# An antibody Fv against a RimJ/RimL acetyltransferase

Our target was a RimJ/RimL family protein N-acetyltransferase from Alphaproteobacteria.

Target sequence: MMPDLTHTPVLETPQLFLRAPRASDLPALVAYATGARTRFVGGPRDVYAATEKFAGMIGQWVLRGFGRFILTDRDSGAALGHAGPLQMDTTQPLELTWSLWDAASEGRGLASEAALATTGWVFETLTPTVAHTQIHRDNTASHAIARKLGGQVDAGAPSVMGEDFTKYSFTAEGLRQ

Starting Fv, each chain numbered sequentially: VH: QVQLVQSGAEVKKPGSSVKVSCKASGGTIFFSILSWVRQAPGQGLEWMGWIRPLFGATNYAQKFQGRVIITADESSNTAYMELNSLKSEDTAVYYCAKVIDVYNEDNGEYYIELKTIWGQGTMVTVSS VL: DIVLTQTPLSLPVSLGDQASISCRSSQSLVNSDRSNYFHWYLQKPGQSPKLLIYKISNRSSGVPDRFSGSGSGTDFTLKISRVEAEDLGVYFCSQETDSGRTTFGAGTKLELK

In silico complex, binder last:
């Protein structure tokens, strides 16, 4: 019997259930993290590093009481990606994340849908004054999502990931627009 | 911390309409679901429908489909429930309510508690 | 829609009694990705309902440990180990489907004998 996280929220969207990670999500995450789709977010990783990333996704829920959600298709139940707040180190700002794990899931608006839902949840539940993300300048799809969330380019603060990344700031008011 | 304050009691004639407001303070109605529930005198609770402002979506109980309209105005942080073609059996207290997750810390432990927030209720009396 | 049947509808008690309220669902309420949330509310006269137990067995903040919820599938129970005067009122069970459609039980009035 594998332990599952309990008492974690589930978010519902038109096409998705967003839930905490389960051990059964590992194969899909590993396939994603070892592949070329991760070129803008520090990948590809070997299987060991991909497994550590997944363990960290689960571990944040245990350590912080919140974490990233797995996107699951309402009809099939398939794990399609992850989205939501990343904060392992409490001395660092809360970051917003979103990723689809497979190209076959593109074109349905799923990443945008999940980013909206999880960001709304963050501002209602965790109530940060501001949240951030850092997006590689060539990652056009993620910039579009950041703008849909009402993100503002933080031109006065250098990106901690380097000059090839744009830092966005997000607020509850910005999301309402 | 979020509070929901509803509009005052109304007396209506059969065949007319009523529009009840629900204004939030201390937080926004935009990011989660806001529901409307009614309670006829001496009776139980009856769910009428909800609105998800973030997605521009509504869902109505079958009993009220075609008679109820739930809307939200994000600039005023107010939701509305309009019930048309009123009958005497629509005499009830009407509540707005939200279910939210609240992040807590207690003695170094972090957890999420589910909470509900209810308006004070609005009495609508339908009589001739 | 799912029908929740509460029993009893009226439960007269003396202070200090143990009380038990049942709620039966017309369909199995499965956990997992379907988000079937089952809750208990207490409504005192002249007040809005208040959440007492969420997701079957979790007590809301400020709810004494004499309240417990249990159940699975179609059968759910609220127990009060030692009734106090502040516990009097009407108890409602509720559930929410994965589409967000809510239903309530008819209510159980906990009242002095």
């Amino acid at each position: 019997m594998m332990p599952d996280l309990t008492h974690t929220p589930v978010l519902e969207t038109p096409q998705l259930f967003l839930r905490a990670p389960r051990a059964s999500d590992l194969p899909a995450l590993v396939a994603y993290a070892t592949g070329a789709r991760t070129r803008f977010v520090g990948g590809p990783r070997d299987v060991y590093a991909a497994t550590e990333k997944f363990a960290g996704m689960i571990g944040q829920w245990v350590l912080r009481g919140f974490g990233r959600f797995i996107l699951t298709d309402r009809d099939s139940g398939a794990a399609l990606g992850h989205a939501g707040p990343l904060q392992m180190d409490t001395t660092q700002p809360l970051e917003l994340t979103w990723s689809l794990w497979d190209a076959a899931s593109e074109g349905r608006g799923l990443a945008s849908e999940a980013a909206l839902a999880t960001t709304g949840w963050v501002f209602e539940t965790l109530t940060p004054t501001v949240a951030h993300t850092q997006i590689h300048r060539d990652n056009t799809a993620s910039h579009a999502i950041a703008r849909k969330l009402g993100g503002q380019v933080d031109a006065g603060a250098p990106s901690v990931m380097g000059e090839d990344f744009t830092k966005y700031s997000f607020t509850a008011e910005g999301l309402r627009q | 911390q979020v509070q929901l304050v509803q509009s005052g009691a109304e007396v209506k004639k059969p065949g007319s309409s009523v529009k009840v407001s629900c204004k939030a303070s201390g937080g926004t109605i935009f990011f989660s679901i806001l529901s409307w529930v009614r309670q006829a005198p001496g009776q139980g609770l009856e769910w009428m429908g909800w609105i998800r402002p973030l997605f521009g979506a509504t869902n109505y109980a079958q009993k009220f489909q075609g008679r109820v309209i739930i809307t939200a105005d994000e600039s005023s942080n107010t939701a509305y429930m309009e019930l048309n073609s009123l009958k005497s059996e629509d005499t009830a207290v009407y509540y707005c309510a939200k279910v939210i997750d609240v992040y807590n810390e207690d003695n170094g432990e972090y957890y999420i508690e589910l909470k509900t927030i209810w308006g004070q209720g609005t009495m609508v009396t339908v009589s001739s | 829609d799912i029908v929740l049947t509460q029993t009893p509808l009226s439960l007269p008690v003396s202070l200090g009694d143990q009380a038990s309220i049942s709620c039966r669902s017309s369909q199995s309420l499965v956990n997992s990705d379907r988000s079937n949330y089952f809750h208990w509310y207490l409504q005192k006269p002249g007040q809005s309902p208040k959440l007492l137990i969420y997701k079957i067995s979790n007590r809301s903040s400020g709810v004494p440990d004499r309240f417990s919820g249990s159940g699975s599938g179609t059968d759910f129970t609220l127990k009060i180990s030692r009734v106090e005067a502040e516990d009097l009122g009407v108890y409602f069970c509720s559930q929410e489907t994965d589409s967000g459609r809510t239903t309530f039980g008819a209510g159980t009035k906990l009242e002095l004998k």

All structures and outcomes here were predicted computationally, and none was checked by experiment.

## CDR-H3 and the target's loops

We began with heavy Y111F, at a CDR-H3 tyrosine that had no stable contact with the target. The predicted outcome was a gain of affinity, and this became the working design. F111 made no lasting contact either, but heavy E74, in the framework, gained a salt bridge to target R176. How removing the hydroxyl helped was unclear.

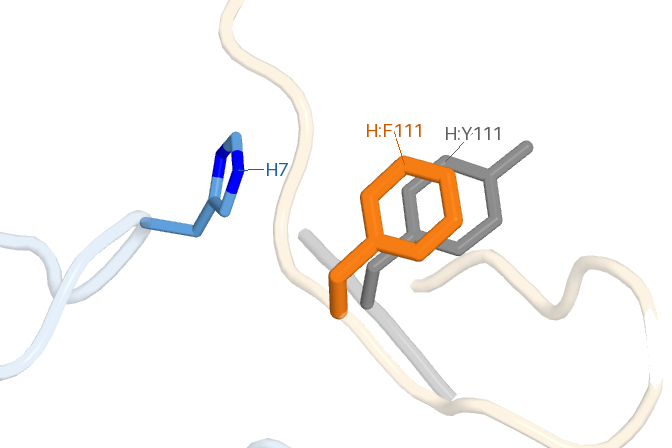
Heavy Y111F near target H7, with the old side chain gray, the new one orange and the target blue. Each close-up shows one of several predicted models, with close polar atoms joined by dashes; the text follows the consensus of the predictions, so the two can differ.

Round two paired heavy Y110K with light N58F. The tyrosine had rested against target R64, and the asparagine had hydrogen-bonded to target H7. Predicted binding was stronger, so both were kept. The new side chains packed against those same partners, and heavy F31 added a contact with target F123. This round could not divide the credit.

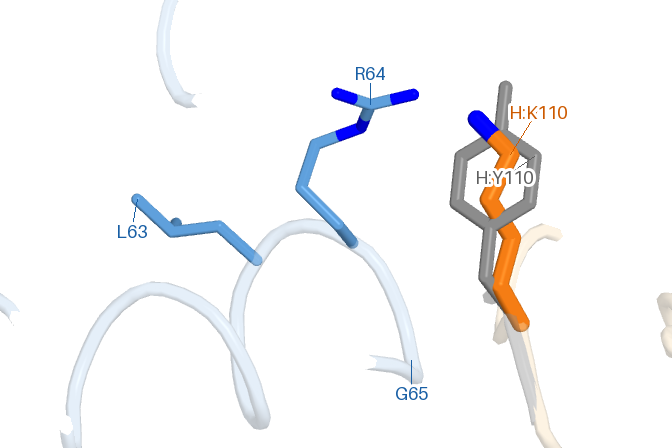
Heavy Y110K with target L63, R64 and G65.

## The hydrophobic contacts of the heavy chain

Next came heavy L54R and heavy I112K. The CDR-H2 leucine had touched target L116, and the isoleucine target P9 and W121. Introducing them was predicted to lower binding sharply, and we dropped both. No reliable bound arrangement emerged. Placing charges against hydrophobic surfaces was probably costly, though either substitution could have been responsible.

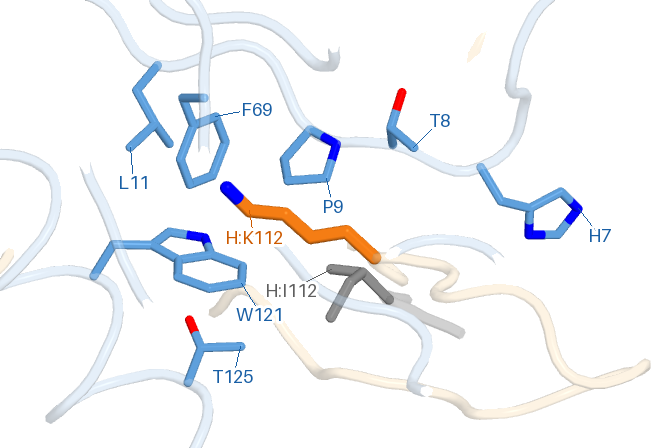
Heavy I112K, overlaid on the earlier design's pose, with target P9, L11 and W121.

Round four combined heavy F30E and heavy F55Y. F30, in CDR-H1, had lain against target R176, and F55 against target T13, P14, E113, L116 and A117. Carrying these, the modelled complex appeared far less stable than the working design, which stood. The variant could not be placed with confidence. Losing the ring at 30, or burying a hydroxyl at 55, might have explained it.

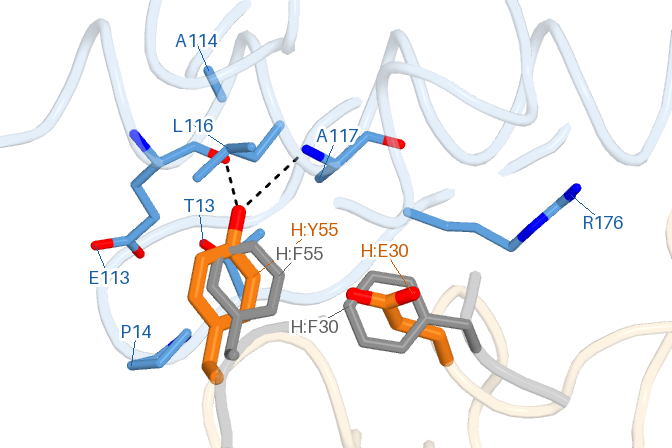
Heavy F55Y and F30E with target P14, L116, A117 and R176.

We then tried heavy F55I, at that same patch, with heavy I112F, beside target P9 and W121. Predicted affinity fell, and neither was kept. I55 no longer reached target E113 or A117. F112 added target F66, T125 and L126, but heavy D101 lost its packing on target W121 and its backbone hydrogen bond to target T125. The new ring may have crowded D101, although the shrunken contact at 55 could also have mattered.

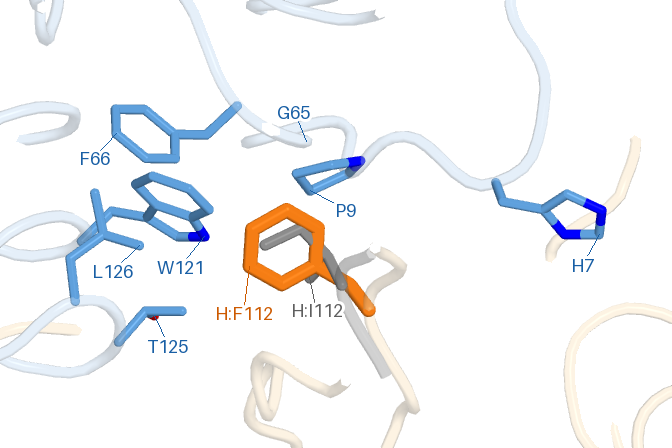
Heavy I112F with target P9, F66, W121, T125 and L126.

## CDR-H3, CDR-L1 and CDR-H1

Round six brought heavy Y103L and light D33E. The tyrosine had hydrogen-bonded to the backbone of target R64 and touched target G65, F66, T125 and L126. The aspartate had formed salt bridges with target R19 and R22 and a hydrogen bond with target T72. The prediction was a gain of affinity, and both joined the working design. L103 kept target G65, F66 and L126, while E33 kept both salt bridges and reached target F17. Both hydrogen bonds vanished, so a better nonpolar fit at either site may have outweighed them.

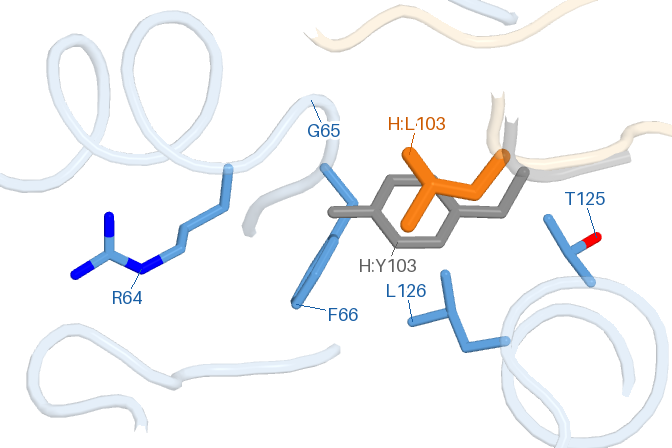
Heavy Y103L with target R64, G65, F66 and L126.

Heavy I112W and light R34H followed. The isoleucine now touched target P9, G65 and W121. The arginine had bridged to target E12, hydrogen-bonded to the backbone of target V10 and leaned on target F17. Predicted binding was much weaker, and both were discarded. W112 spread onto target H7 and T125, but heavy D101 again lost its packing on target W121 and its backbone bond to target T125. H34 held target E12 by a hydrogen bond, giving up the salt bridge and the V10 contact. Crowding and lost charge pairing were both plausible causes.

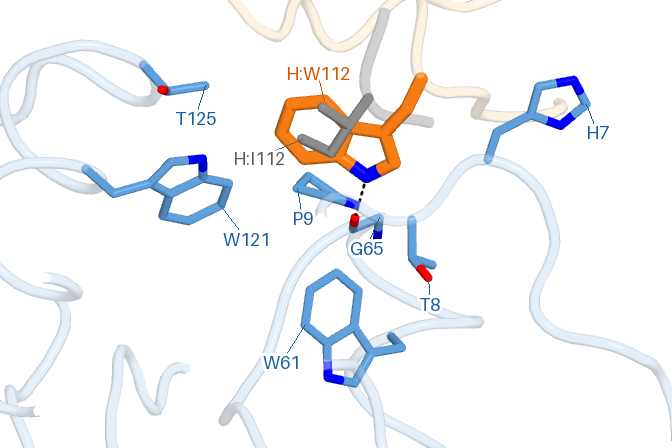
Heavy I112W with target H7, P9, G65, W121 and T125.

Round eight tested heavy I29L and light S35G, where neither original residue consistently touched the target. Introducing them was predicted to leave binding about intact, and the working design stayed. The replacements made no lasting contacts either, which probably explained the indifference.

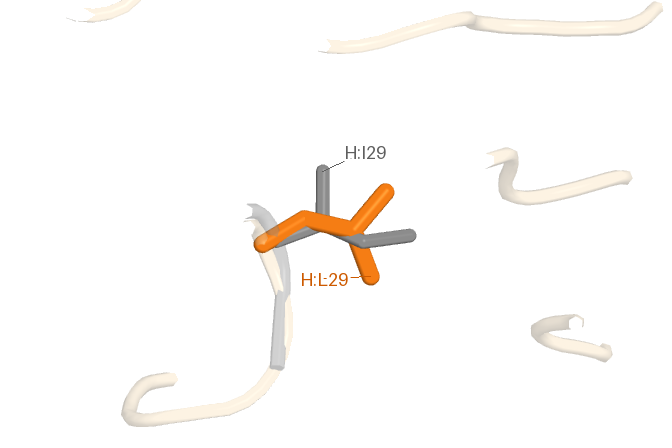
Heavy I29L, with no target residue close enough to draw.

## The light chain beside target H7

Light F58N restored the original CDR-L2 residue, replacing the ring that lay against target H7. With it, the modelled complex appeared about as stable as the working design, so F58 remained. The asparagine both touched and hydrogen-bonded to the histidine. This suggested that heavy Y110K had driven the gain in round two, though the background had since changed.

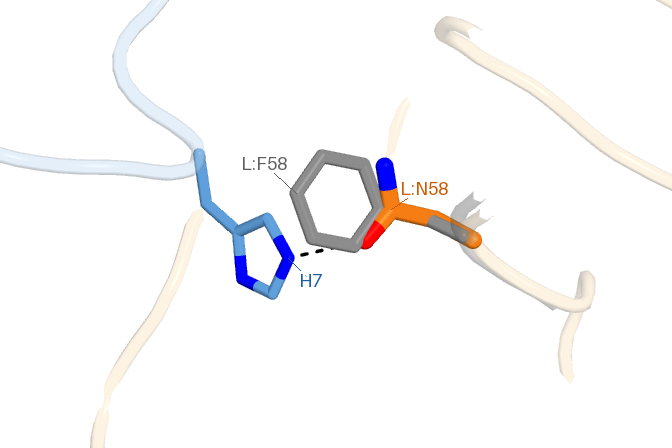
Light F58N with target H7.

Light Y54Q replaced a framework tyrosine that only grazed target H7. Predicted affinity held roughly steady, and we did not adopt it. Q54 had no stable contact. Heavy F111 lost a contact it had acquired with target H7, and heavy I112 lost target G65, so these contacts seemed to matter little.

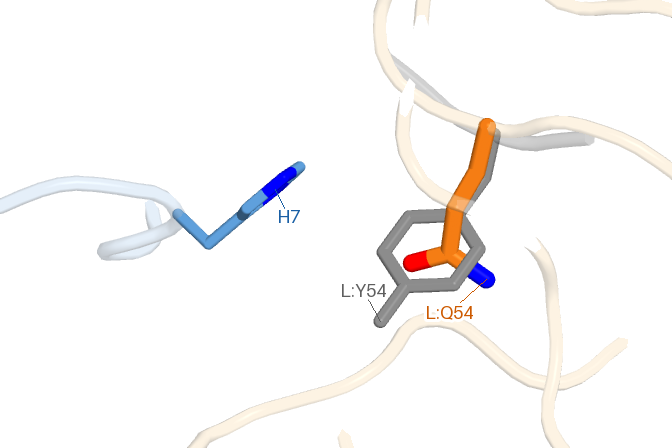
Light Y54Q with target H7.

## The target's helices and strands

Round eleven joined heavy F55W with light D98A. The phenylalanine now covered target P14, L116 and A117, while the CDR-L3 aspartate merely brushed target E12 and R74. The predicted outcome was essentially no change in affinity, and neither was kept. W55 covered the same patch plus target T13, and A98 remained marginal. There was apparently room for a larger ring at heavy 55.

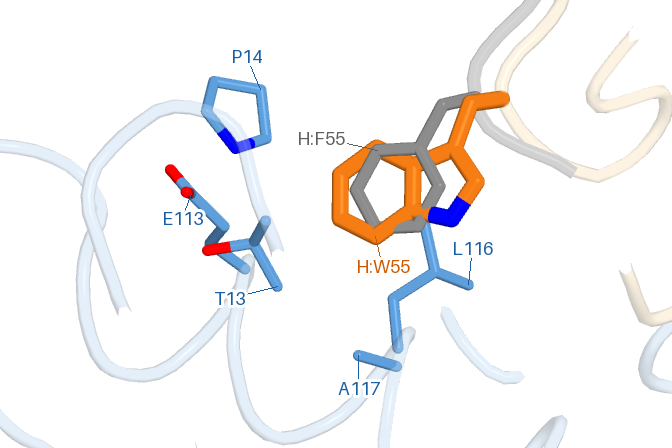
Heavy F55W with target T13, P14, L116 and A117.

Then came heavy S32R and light K55V. The serine had hydrogen-bonded to target E124, and the lysine to the backbone of target T8. Predicted binding was weaker, so both were rejected. R32 lay against target E124 without forming a salt bridge, and V55 lost touch with the target. Heavy F31 also lost target F123, E124 and A172. The arginine may have displaced its neighbour, but either missing hydrogen bond could have contributed.

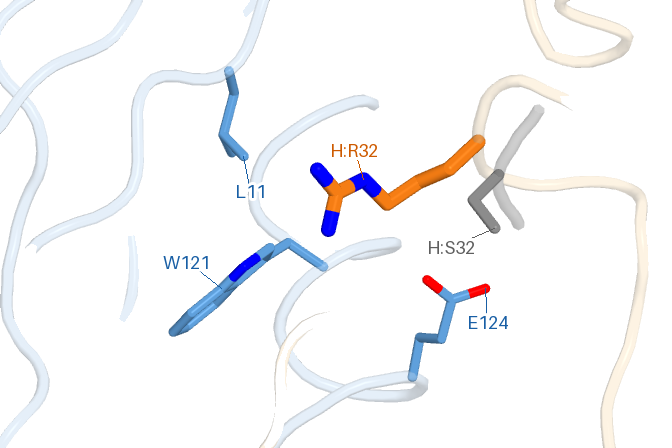
Heavy S32R with target L11, W121 and E124.

Heavy F30W enlarged the ring resting on target R176. Introducing it was predicted to leave binding much as it was, and F30 stayed. The tryptophan packed on the same arginine, suggesting that either aromatic face served.

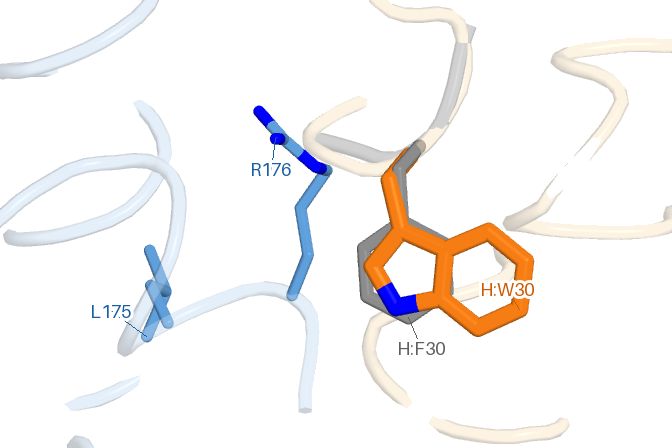
Heavy F30W with target L175 and R176.

Round fourteen paired heavy L54T, at the contact with target L116, and light E33M, at the salt bridges to target R19 and R22. The modelled complex appeared about as stable as the working design, which we retained. T54 scarcely reached target L116. M33 lost the salt bridges but nestled against target V10, F17, R19 and T72, while heavy R52 gained a salt bridge to target E12. These gains may have offset the losses.

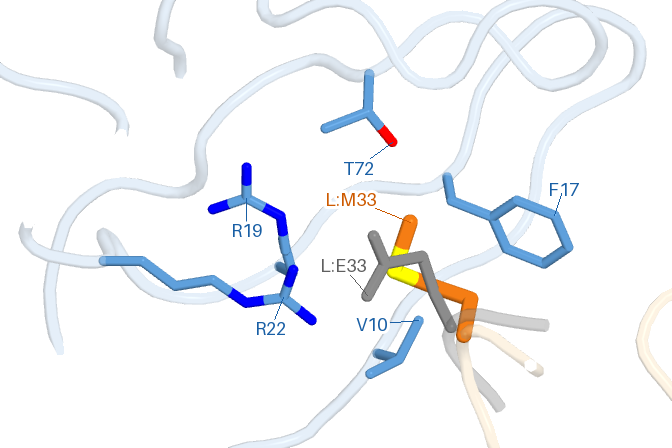
Light E33M with target V10, F17, R19, R22 and T72.

Heavy F30R put a positive charge in place of the ring against target R176. Predicted affinity fell, and it was not kept. R30 still touched that arginine and hydrogen-bonded to the backbone of target L175, but heavy F31 lost target F123, E124 and A172. As in round twelve, disturbing F31 was a likely cost, perhaps compounded here by charge repulsion.

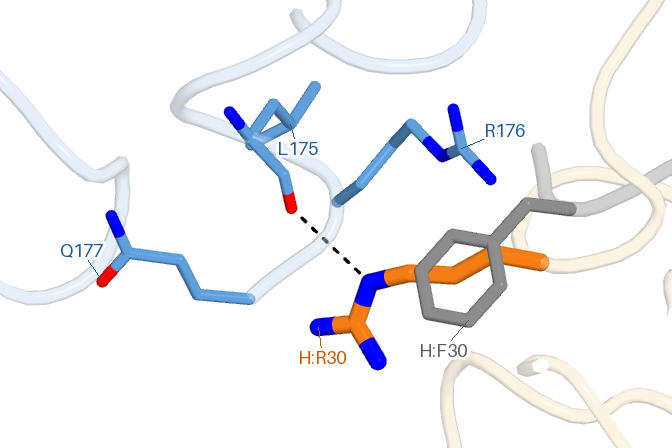
Heavy F30R with target L175, R176 and Q177.

## The interface as a whole

The best design came from round six and carried heavy Y103L, Y110K and Y111F with light D33E and N58F. Its interface was modelled with confidence, and its predicted binding was far stronger than at the start.

Final sequence: VH: QVQLVQSGAEVKKPGSSVKVSCKASGGTIFFSILSWVRQAPGQGLEWMGWIRPLFGATNYAQKFQGRVIITADESSNTAYMELNSLKSEDTAVYYCAKVIDVLNEDNGEKFIELKTIWGQGTMVTVSS VL: DIVLTQTPLSLPVSLGDQASISCRSSQSLVNSERSNYFHWYLQKPGQSPKLLIYKISFRSSGVPDRFSGSGSGTDFTLKISRVEAEDLGVYFCSQETDSGRTTFGAGTKLELK

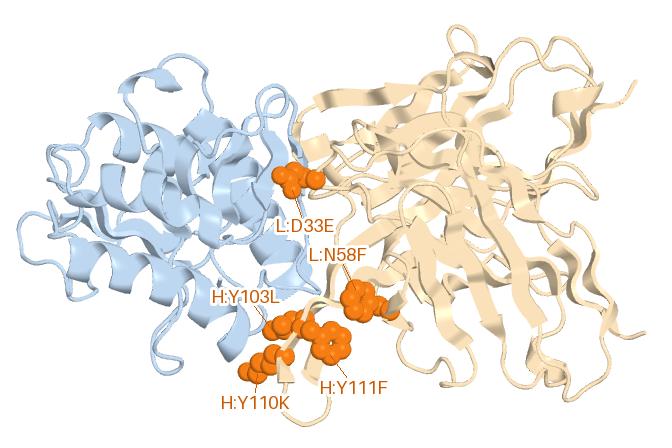
The final complex, with the target pale blue, the binder pale orange and the changed side chains as orange spheres.

So what did this target want? Along its helices, the predictions favored an aromatic at heavy 30 against target R176, an undisturbed heavy F31 across target F123, E124 and A172, and phenylalanine or tryptophan at heavy 55. Heavy S32 and K98 supplied polar partners for target E124, while heavy D101 held target W121 and T125. Heavy F31, K98 and D101 were never substituted, so their importance was inferred from contacts.

In CDR-H3, the favored combination was leucine at 103, lysine at 110, phenylalanine at 111 and a compact hydrophobic isoleucine at 112. On the light chain, it included R34 pairing with target E12 and K55 bonding to the target backbone. Light 33 accepted either an acid for the target's arginines or a methionine for the nearby surface, and light 58 took asparagine or phenylalanine.

The predictions argued against charge at heavy 30 and, less certainly because they came in pairs, against arginine at heavy 32 or 54, tyrosine or isoleucine at heavy 55, and charge or large rings at heavy 112. Above all, they disfavored adding contacts at the expense of those made by heavy F31 and D101.